The target is a putative conserved secreted protein from an unclassified Synechococcus.

Target sequence: MKLTPLLSALLLSAAPVVADDFLYLKCDTKIKYNMISPYPEEGEKDHVIYYEVDLKNKILTDLAYIDETYEVKIENGVIFQTSEDYDEEKMLTETMTTEISFDPPGRIVSRASAKSVDNSFEYTAELRGVCETSNTGYEAE

Starting nanobody, numbered sequentially rather than by an antibody scheme: QVQLVETGGGLVQPGGSLRLSCTASGFIFEIHLMTWYRQAPGKQRELVAVINPSGNYTNYTDSVRGRFTISRDNTKNMVYLQMNSLKPEDTAVYYCNVQTPKSWGQGTQVTVSS

All structures and outcomes here are computed rather than measured, with each effect judged by comparing predicted interfaces.

Q: What happens when the binder takes I28V in CDR1 and Y57L in CDR2?

A: The pair is predicted to be harmless but brings no gain, so the starting design remains the running best. Val28 lies against target Lys45 and His47 as isoleucine does, and Leu57 keeps the contact with target Tyr39. Both sites appear to accept a somewhat smaller hydrophobic side chain.

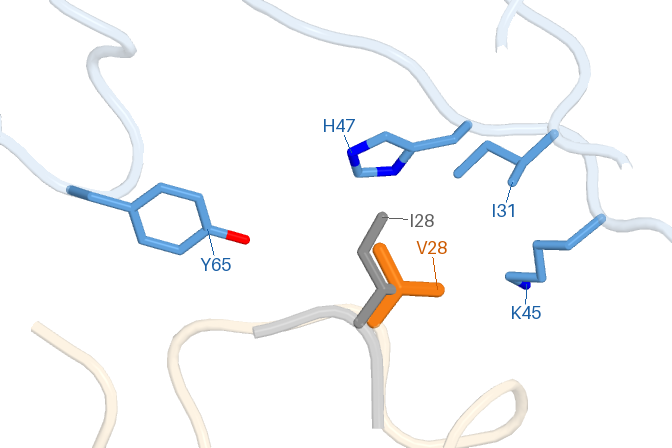
I28V beside target Lys45 and His47, with the old side chain gray, the new one orange and target residues blue. Each close-up shows one of several predicted models, with close polar atoms joined by dashes; the discussion ignores those that don't recur across predictions.

Q: How does the binder fare with I31L in CDR1 and N59H in CDR2?

A: The calculation strongly disfavors this variant, and it is dropped. Binder Ile31 rests against target Tyr33 and Lys45 and makes a backbone hydrogen bond to Tyr123, while binder Asn59 has no consistent contact. The variant cannot be placed reliably. Leucine's different branching may spoil the fit, though the two replacements are not tested separately.

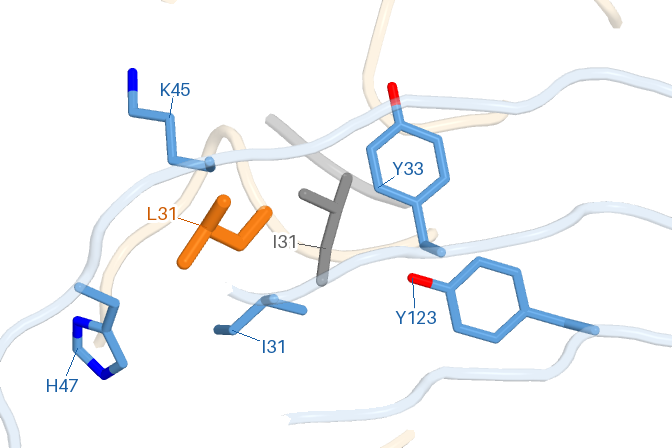
I31L among target Tyr33, Lys45 and Tyr123.

Q: What does K102R do in the binder's CDR3?

A: It is predicted to be harmless, and the running best stays as it is. Lys102 touches target Asp87, whereas arginine also forms a salt bridge with it and reaches target Lys90. A positive charge suits this acidic neighbor, but the added contacts yield no clear advantage.

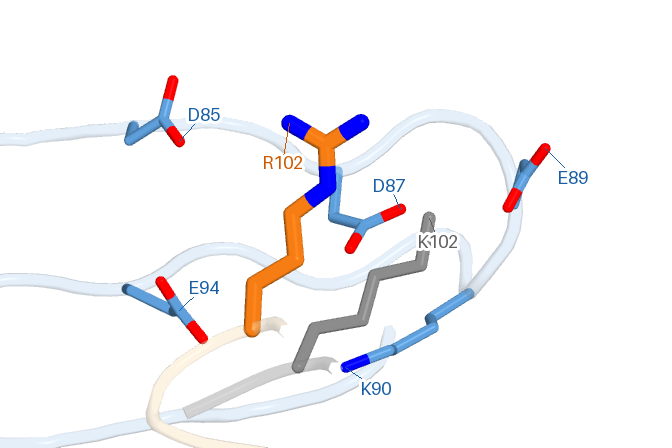
K102R near target Asp85, Asp87 and Lys90.

Q: What comes of L33D in the binder's CDR1?

A: This replacement is predicted to be very harmful and is not kept. Leu33 sits against target Met35 and Pro38, and with aspartate no dependable binding arrangement emerges. The likely reason is that a short, charged side chain pays to shed water and gets little back from these nonpolar neighbors.

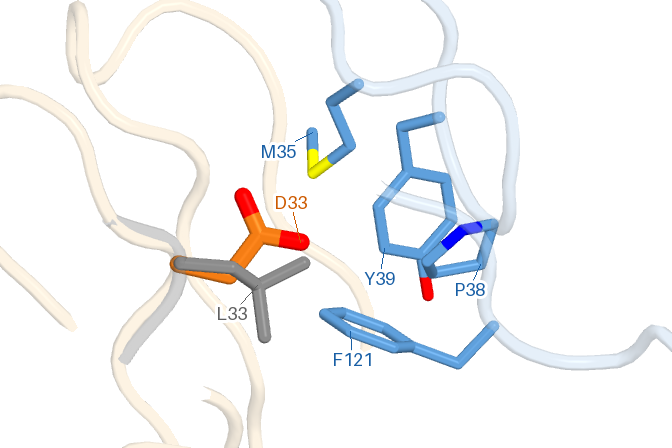
L33D laid onto the earlier pose, near target Met35 and Pro38.

Q: How do I31V in the binder's CDR1 and N52G in its CDR2 work together?

A: The calculation neither favors nor disfavors them, and they are not carried forward. Val31 keeps the contact with target Tyr33 and the backbone bond to Tyr123 but loses Lys45. Gly52 gives up asparagine's hydrogen bond to target Glu41, while binder Ile28 gains a contact with target Ile31. The lost interactions seem dispensable here, or are offset.

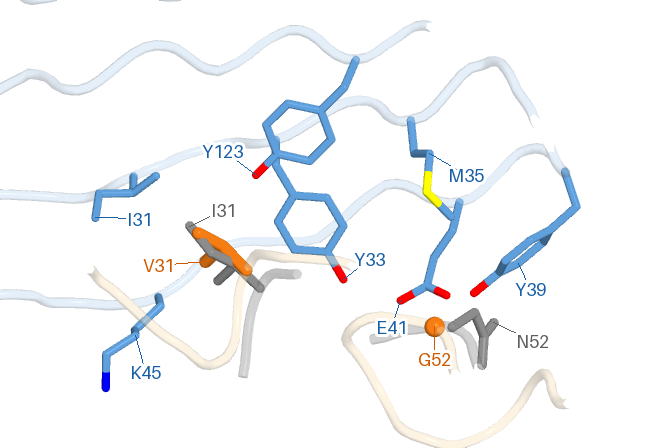
I31V and N52G with target Tyr33, Glu41, Lys45 and Tyr123.

Q: What if the binder's CDR1 carries F27I and I28R?

A: The variant is strongly disfavored and is set aside. Phe27 only grazes target Tyr65, while binder Ile28 lies along target Lys45 and His47. After the replacements, the binder's placement is uncertain. Arginine may be repelled by that lysine, although losing the phenylalanine could also reshape the loop.

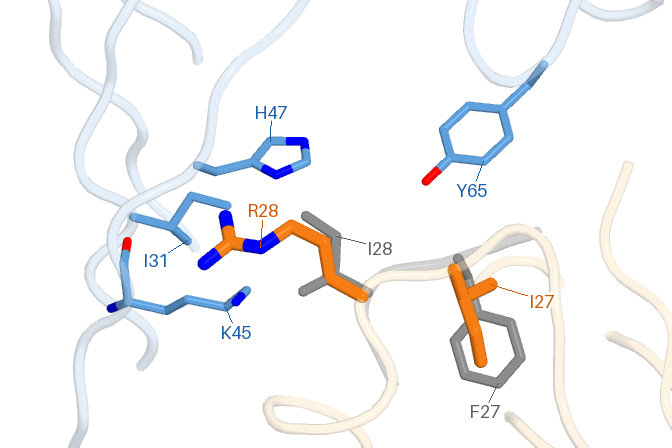
F27I and I28R overlaid on the earlier pose, with target Lys45, His47 and Tyr65.

Q: What is the effect of N59P in the binder's CDR2?

A: It is predicted to be helpful, and this variant becomes the running best. Neither asparagine nor proline makes a lasting contact here, and binder Pro53 loses its contact with target Met35, so the contacts do not explain the gain. Proline may restrict the nearby backbone to a useful shape.

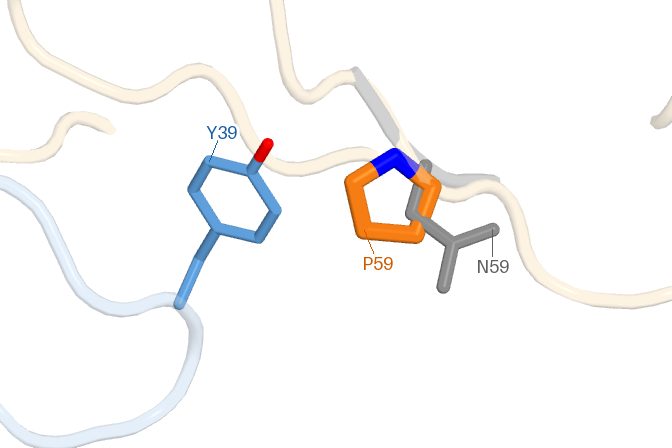
N59P shown with target Tyr39.

Q: With Pro59 in place, what do binder replacements I28A and S54N do?

A: Together they are predicted to be very harmful, and neither is kept. No convincing complex remains. Alanine offers less surface than Ile28 to target Lys45 and His47, while asparagine in CDR2 may disturb the backbone and side-chain hydrogen bonding between Ser54 and target Glu41. Either could be responsible.

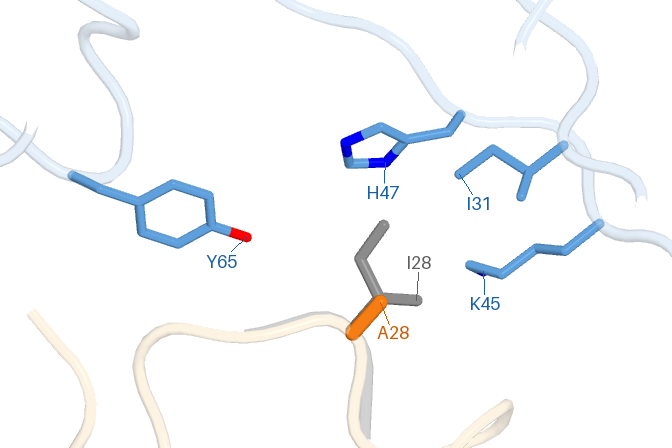
I28A laid onto the earlier pose, beside target Lys45 and His47.

Q: How does the pairing of F27M and I31L in the binder's CDR1 turn out?

A: It is heavily disfavored, leaving the running best unchanged. Phe27 has only a glancing contact with target Tyr65, whereas binder Ile31 engages target Tyr33, Lys45 and Tyr123. The variant has no reliable placement. Both variants containing Leu31 fare badly while Val31 is tolerated, which suggests a need for branching next to the backbone, though leucine is never tested alone.

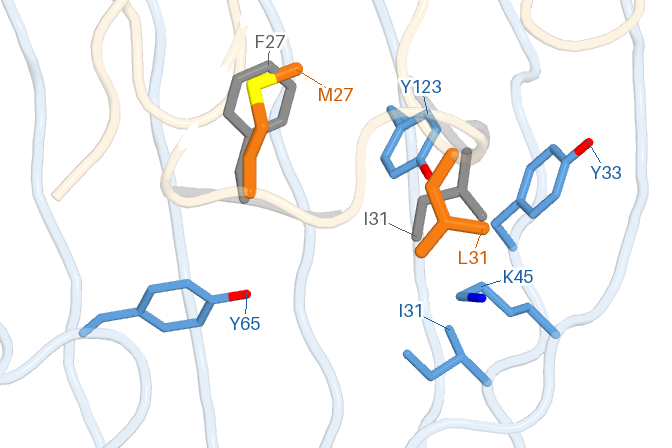
F27M and I31L overlaid on the earlier pose, with target Tyr33, Tyr65 and Tyr123.

Q: What about I28T with L33A, also in the binder's CDR1?

A: The calculation strongly disfavors the pair, which is discarded. How this variant would sit on the target is unclear. Threonine puts a polar group where Ile28 meets target Lys45 and His47, and alanine removes most of the side chain covering target Met35 and Pro38. Lost hydrophobic packing at either site is a plausible cause.

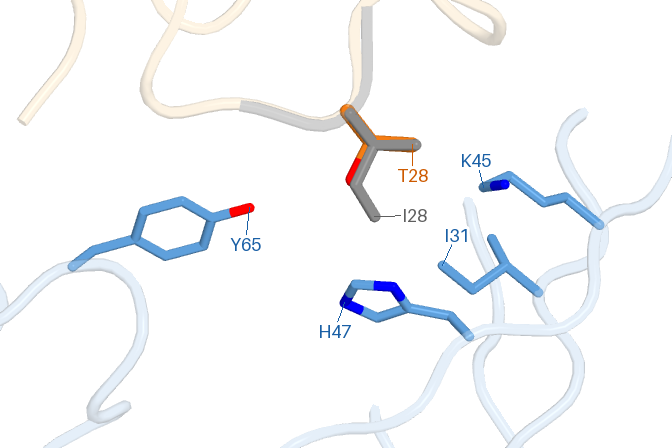
I28T laid onto the earlier pose, near target Lys45 and His47.

Q: What follows from P53D and S54N in the binder's CDR2?

A: They are predicted to be very harmful and are not retained. In the running best, Pro53 nestles against target Tyr33 and Glu41, and binder Ser54 hydrogen-bonds to that glutamate. The variant finds no settled position. Aspartate may repel the glutamate, but S54N appears in an earlier disfavored variant and could contribute too.

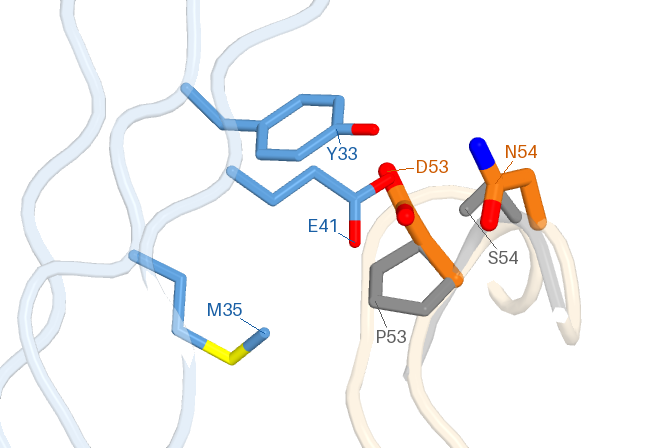
P53D and S54N overlaid on the earlier pose, with target Tyr33, Met35 and Glu41.

Q: How does the same binder loop respond to N52F and S54H?

A: This variant is strongly disfavored, so the running best stands. Asn52 and Ser54 both hydrogen-bond to target Glu41, and with rings in their place no trustworthy complex is predicted. Since Gly52 is tolerated, losing the asparagine's bond is unlikely to be the whole cause. Crowding, or the loss of serine, seems more likely.

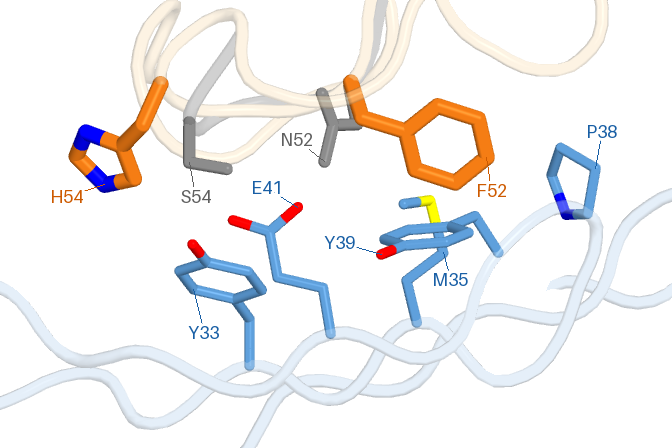
N52F and S54H laid onto the earlier pose, near target Tyr39 and Glu41.

Q: What happens with E30M in the binder's CDR1 and N56W in its CDR2?

A: The combination is predicted to be very harmful and is dropped. Glu30 forms a salt bridge with target Lys45, while binder Asn56 merely brushes target Tyr39. The variant cannot be positioned with confidence. Methionine cannot supply the charge pairing and tryptophan adds considerable bulk, so either may be at fault.

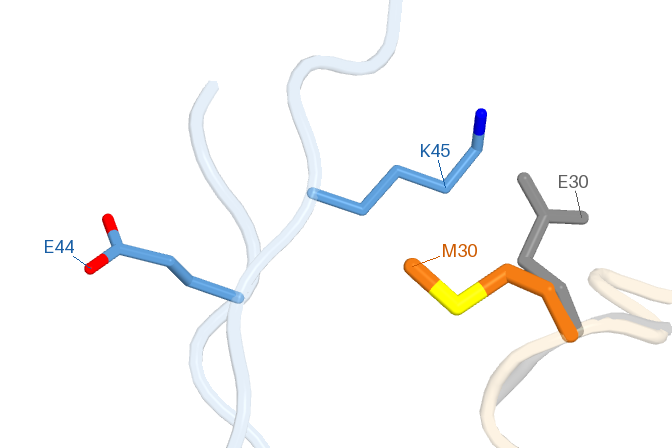
E30M overlaid on the earlier pose, beside target Glu44 and Lys45.

Q: What do V98P and P101L do in the binder's CDR3?

A: The calculation favors them, and both join Pro59 in the running best. Val98 and Pro101 have no consistent target contacts, whereas Pro98 and Leu101 make backbone hydrogen bonds to target Lys90. Binder Asn97 now bonds to that lysine too, binder Lys102 bonds to the backbone of target Tyr86, and binder Leu33 reaches target Phe121.

In exchange, binder Ile31 and His32 lose their packing against target Lys45 and Tyr123 respectively, and binder Thr100 loses its hydrogen bond to target Glu94. Moving the proline probably reshapes the loop so that backbone oxygens face the lysine's charged tip, but neither replacement can be credited alone.

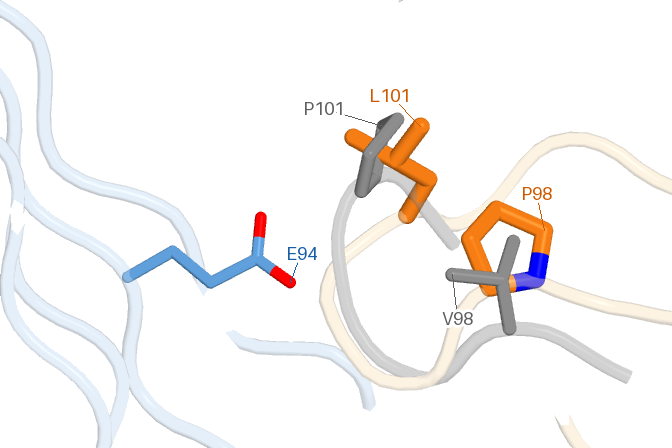
V98P and P101L shown with target Glu94.

Q: How does G26S in the binder's CDR1 compare?

A: It is predicted to be harmless, with no real gain, and is not adopted. Gly26 skims target Tyr65, whereas serine rests against target Ala64. Binder Gln1, Phe27 and Ile31 also pick up contacts with target Ile66, Tyr65 and Ile31 respectively. Touching more of the target does not necessarily improve a design.

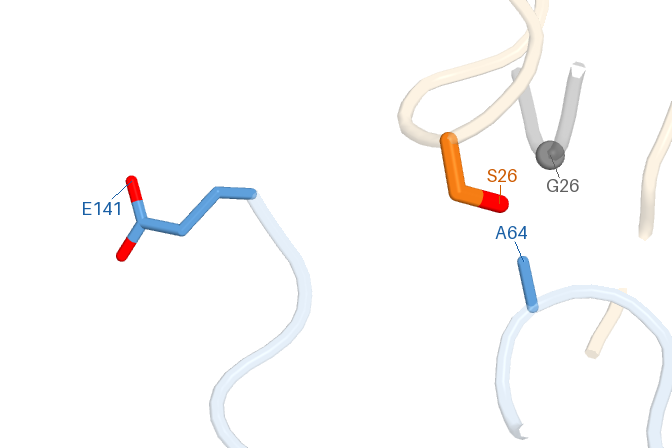
G26S near target Ala64 and Glu141, with the old binder laid onto the new pose.

Q: What is the result of K102V in the binder's CDR3?

A: The replacement is predicted to be harmful, so lysine stays. In the running best, Lys102 forms a salt bridge with target Asp85, bonds to the backbone of Tyr86 and touches Asp87. Valine lies against the same residues without the polar bonds. The salt bridge from binder Arg45 to target Glu89 also disappears, and new contacts by binder Gln1, Asn97 and Thr100 do not compensate. This acidic patch appears to prefer a long, positive side chain, consistent with the earlier tolerance of arginine.

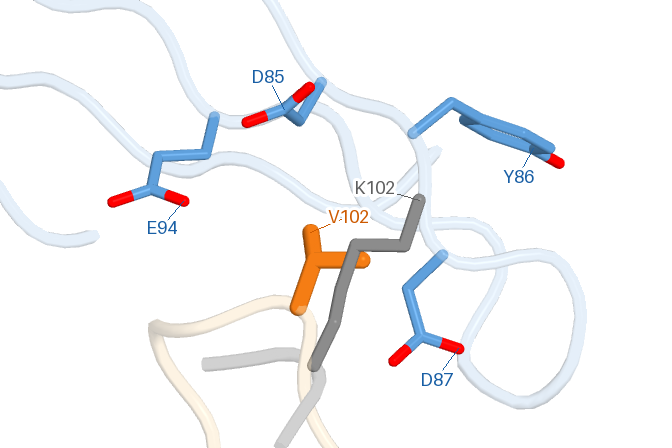
K102V beside target Asp85, Tyr86 and Asp87.

Q: What if the binder takes L33V in CDR1 and N97Y in CDR3?

A: The pair is strongly disfavored by the calculation and is not kept. Leu33 spans target Met35, Pro38 and Phe121, and binder Asn97 hydrogen-bonds to target Lys90. No reliable arrangement emerges for the variant. Valine may be too short for the hydrophobic patch, or tyrosine may crowd the lysine site.

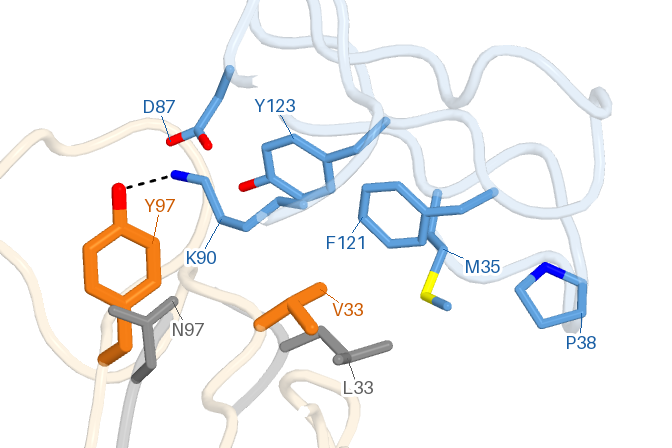
L33V and N97Y with target Met35, Pro38, Lys90 and Phe121.

The best design overall carries N59P, V98P and P101L. The calculation strongly favors it over the start, although its interface is predicted with only moderate confidence.

Final sequence: QVQLVETGGGLVQPGGSLRLSCTASGFIFEIHLMTWYRQAPGKQRELVAVINPSGNYTPYTDSVRGRFTISRDNTKNMVYLQMNSLKPEDTAVYYCNPQTLKSWGQGTQVTVSS

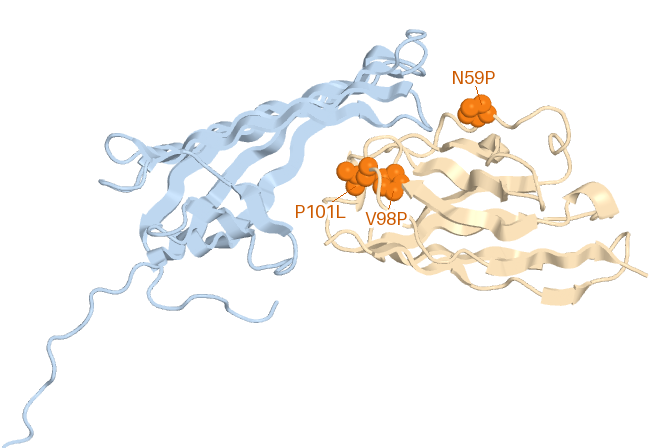
The whole final complex, with the target pale blue, the binder pale orange and the side chains changed by N59P, V98P and P101L as orange spheres.

In the binder's CDR1, the predictions favor isoleucine or valine at 28, against target Lys45 and His47, and at 31, against target Tyr33. They favor leucine at 33 over target Met35, Pro38 and Phe121, and probably glutamate at 30 opposite target Lys45. In CDR2, they favor keeping compact Pro53 and Ser54 beside target Glu41, along with proline at 59, while positions 52 and 57 tolerate the smaller residues tried. In CDR3, they favor Pro98 and Leu101 together, with the backbone bonding to target Lys90, and a positive side chain at 102 facing target Asp85 and Asp87.

The clearest things to avoid are aspartate at binder position 33 and valine at 102, each disfavored on its own. With less certainty, because the replacements come in pairs, the predictions also argue against leucine at 31, a tiny or polar residue at 28, a shorter side chain at 33, and added bulk or negative charge beside target Glu41.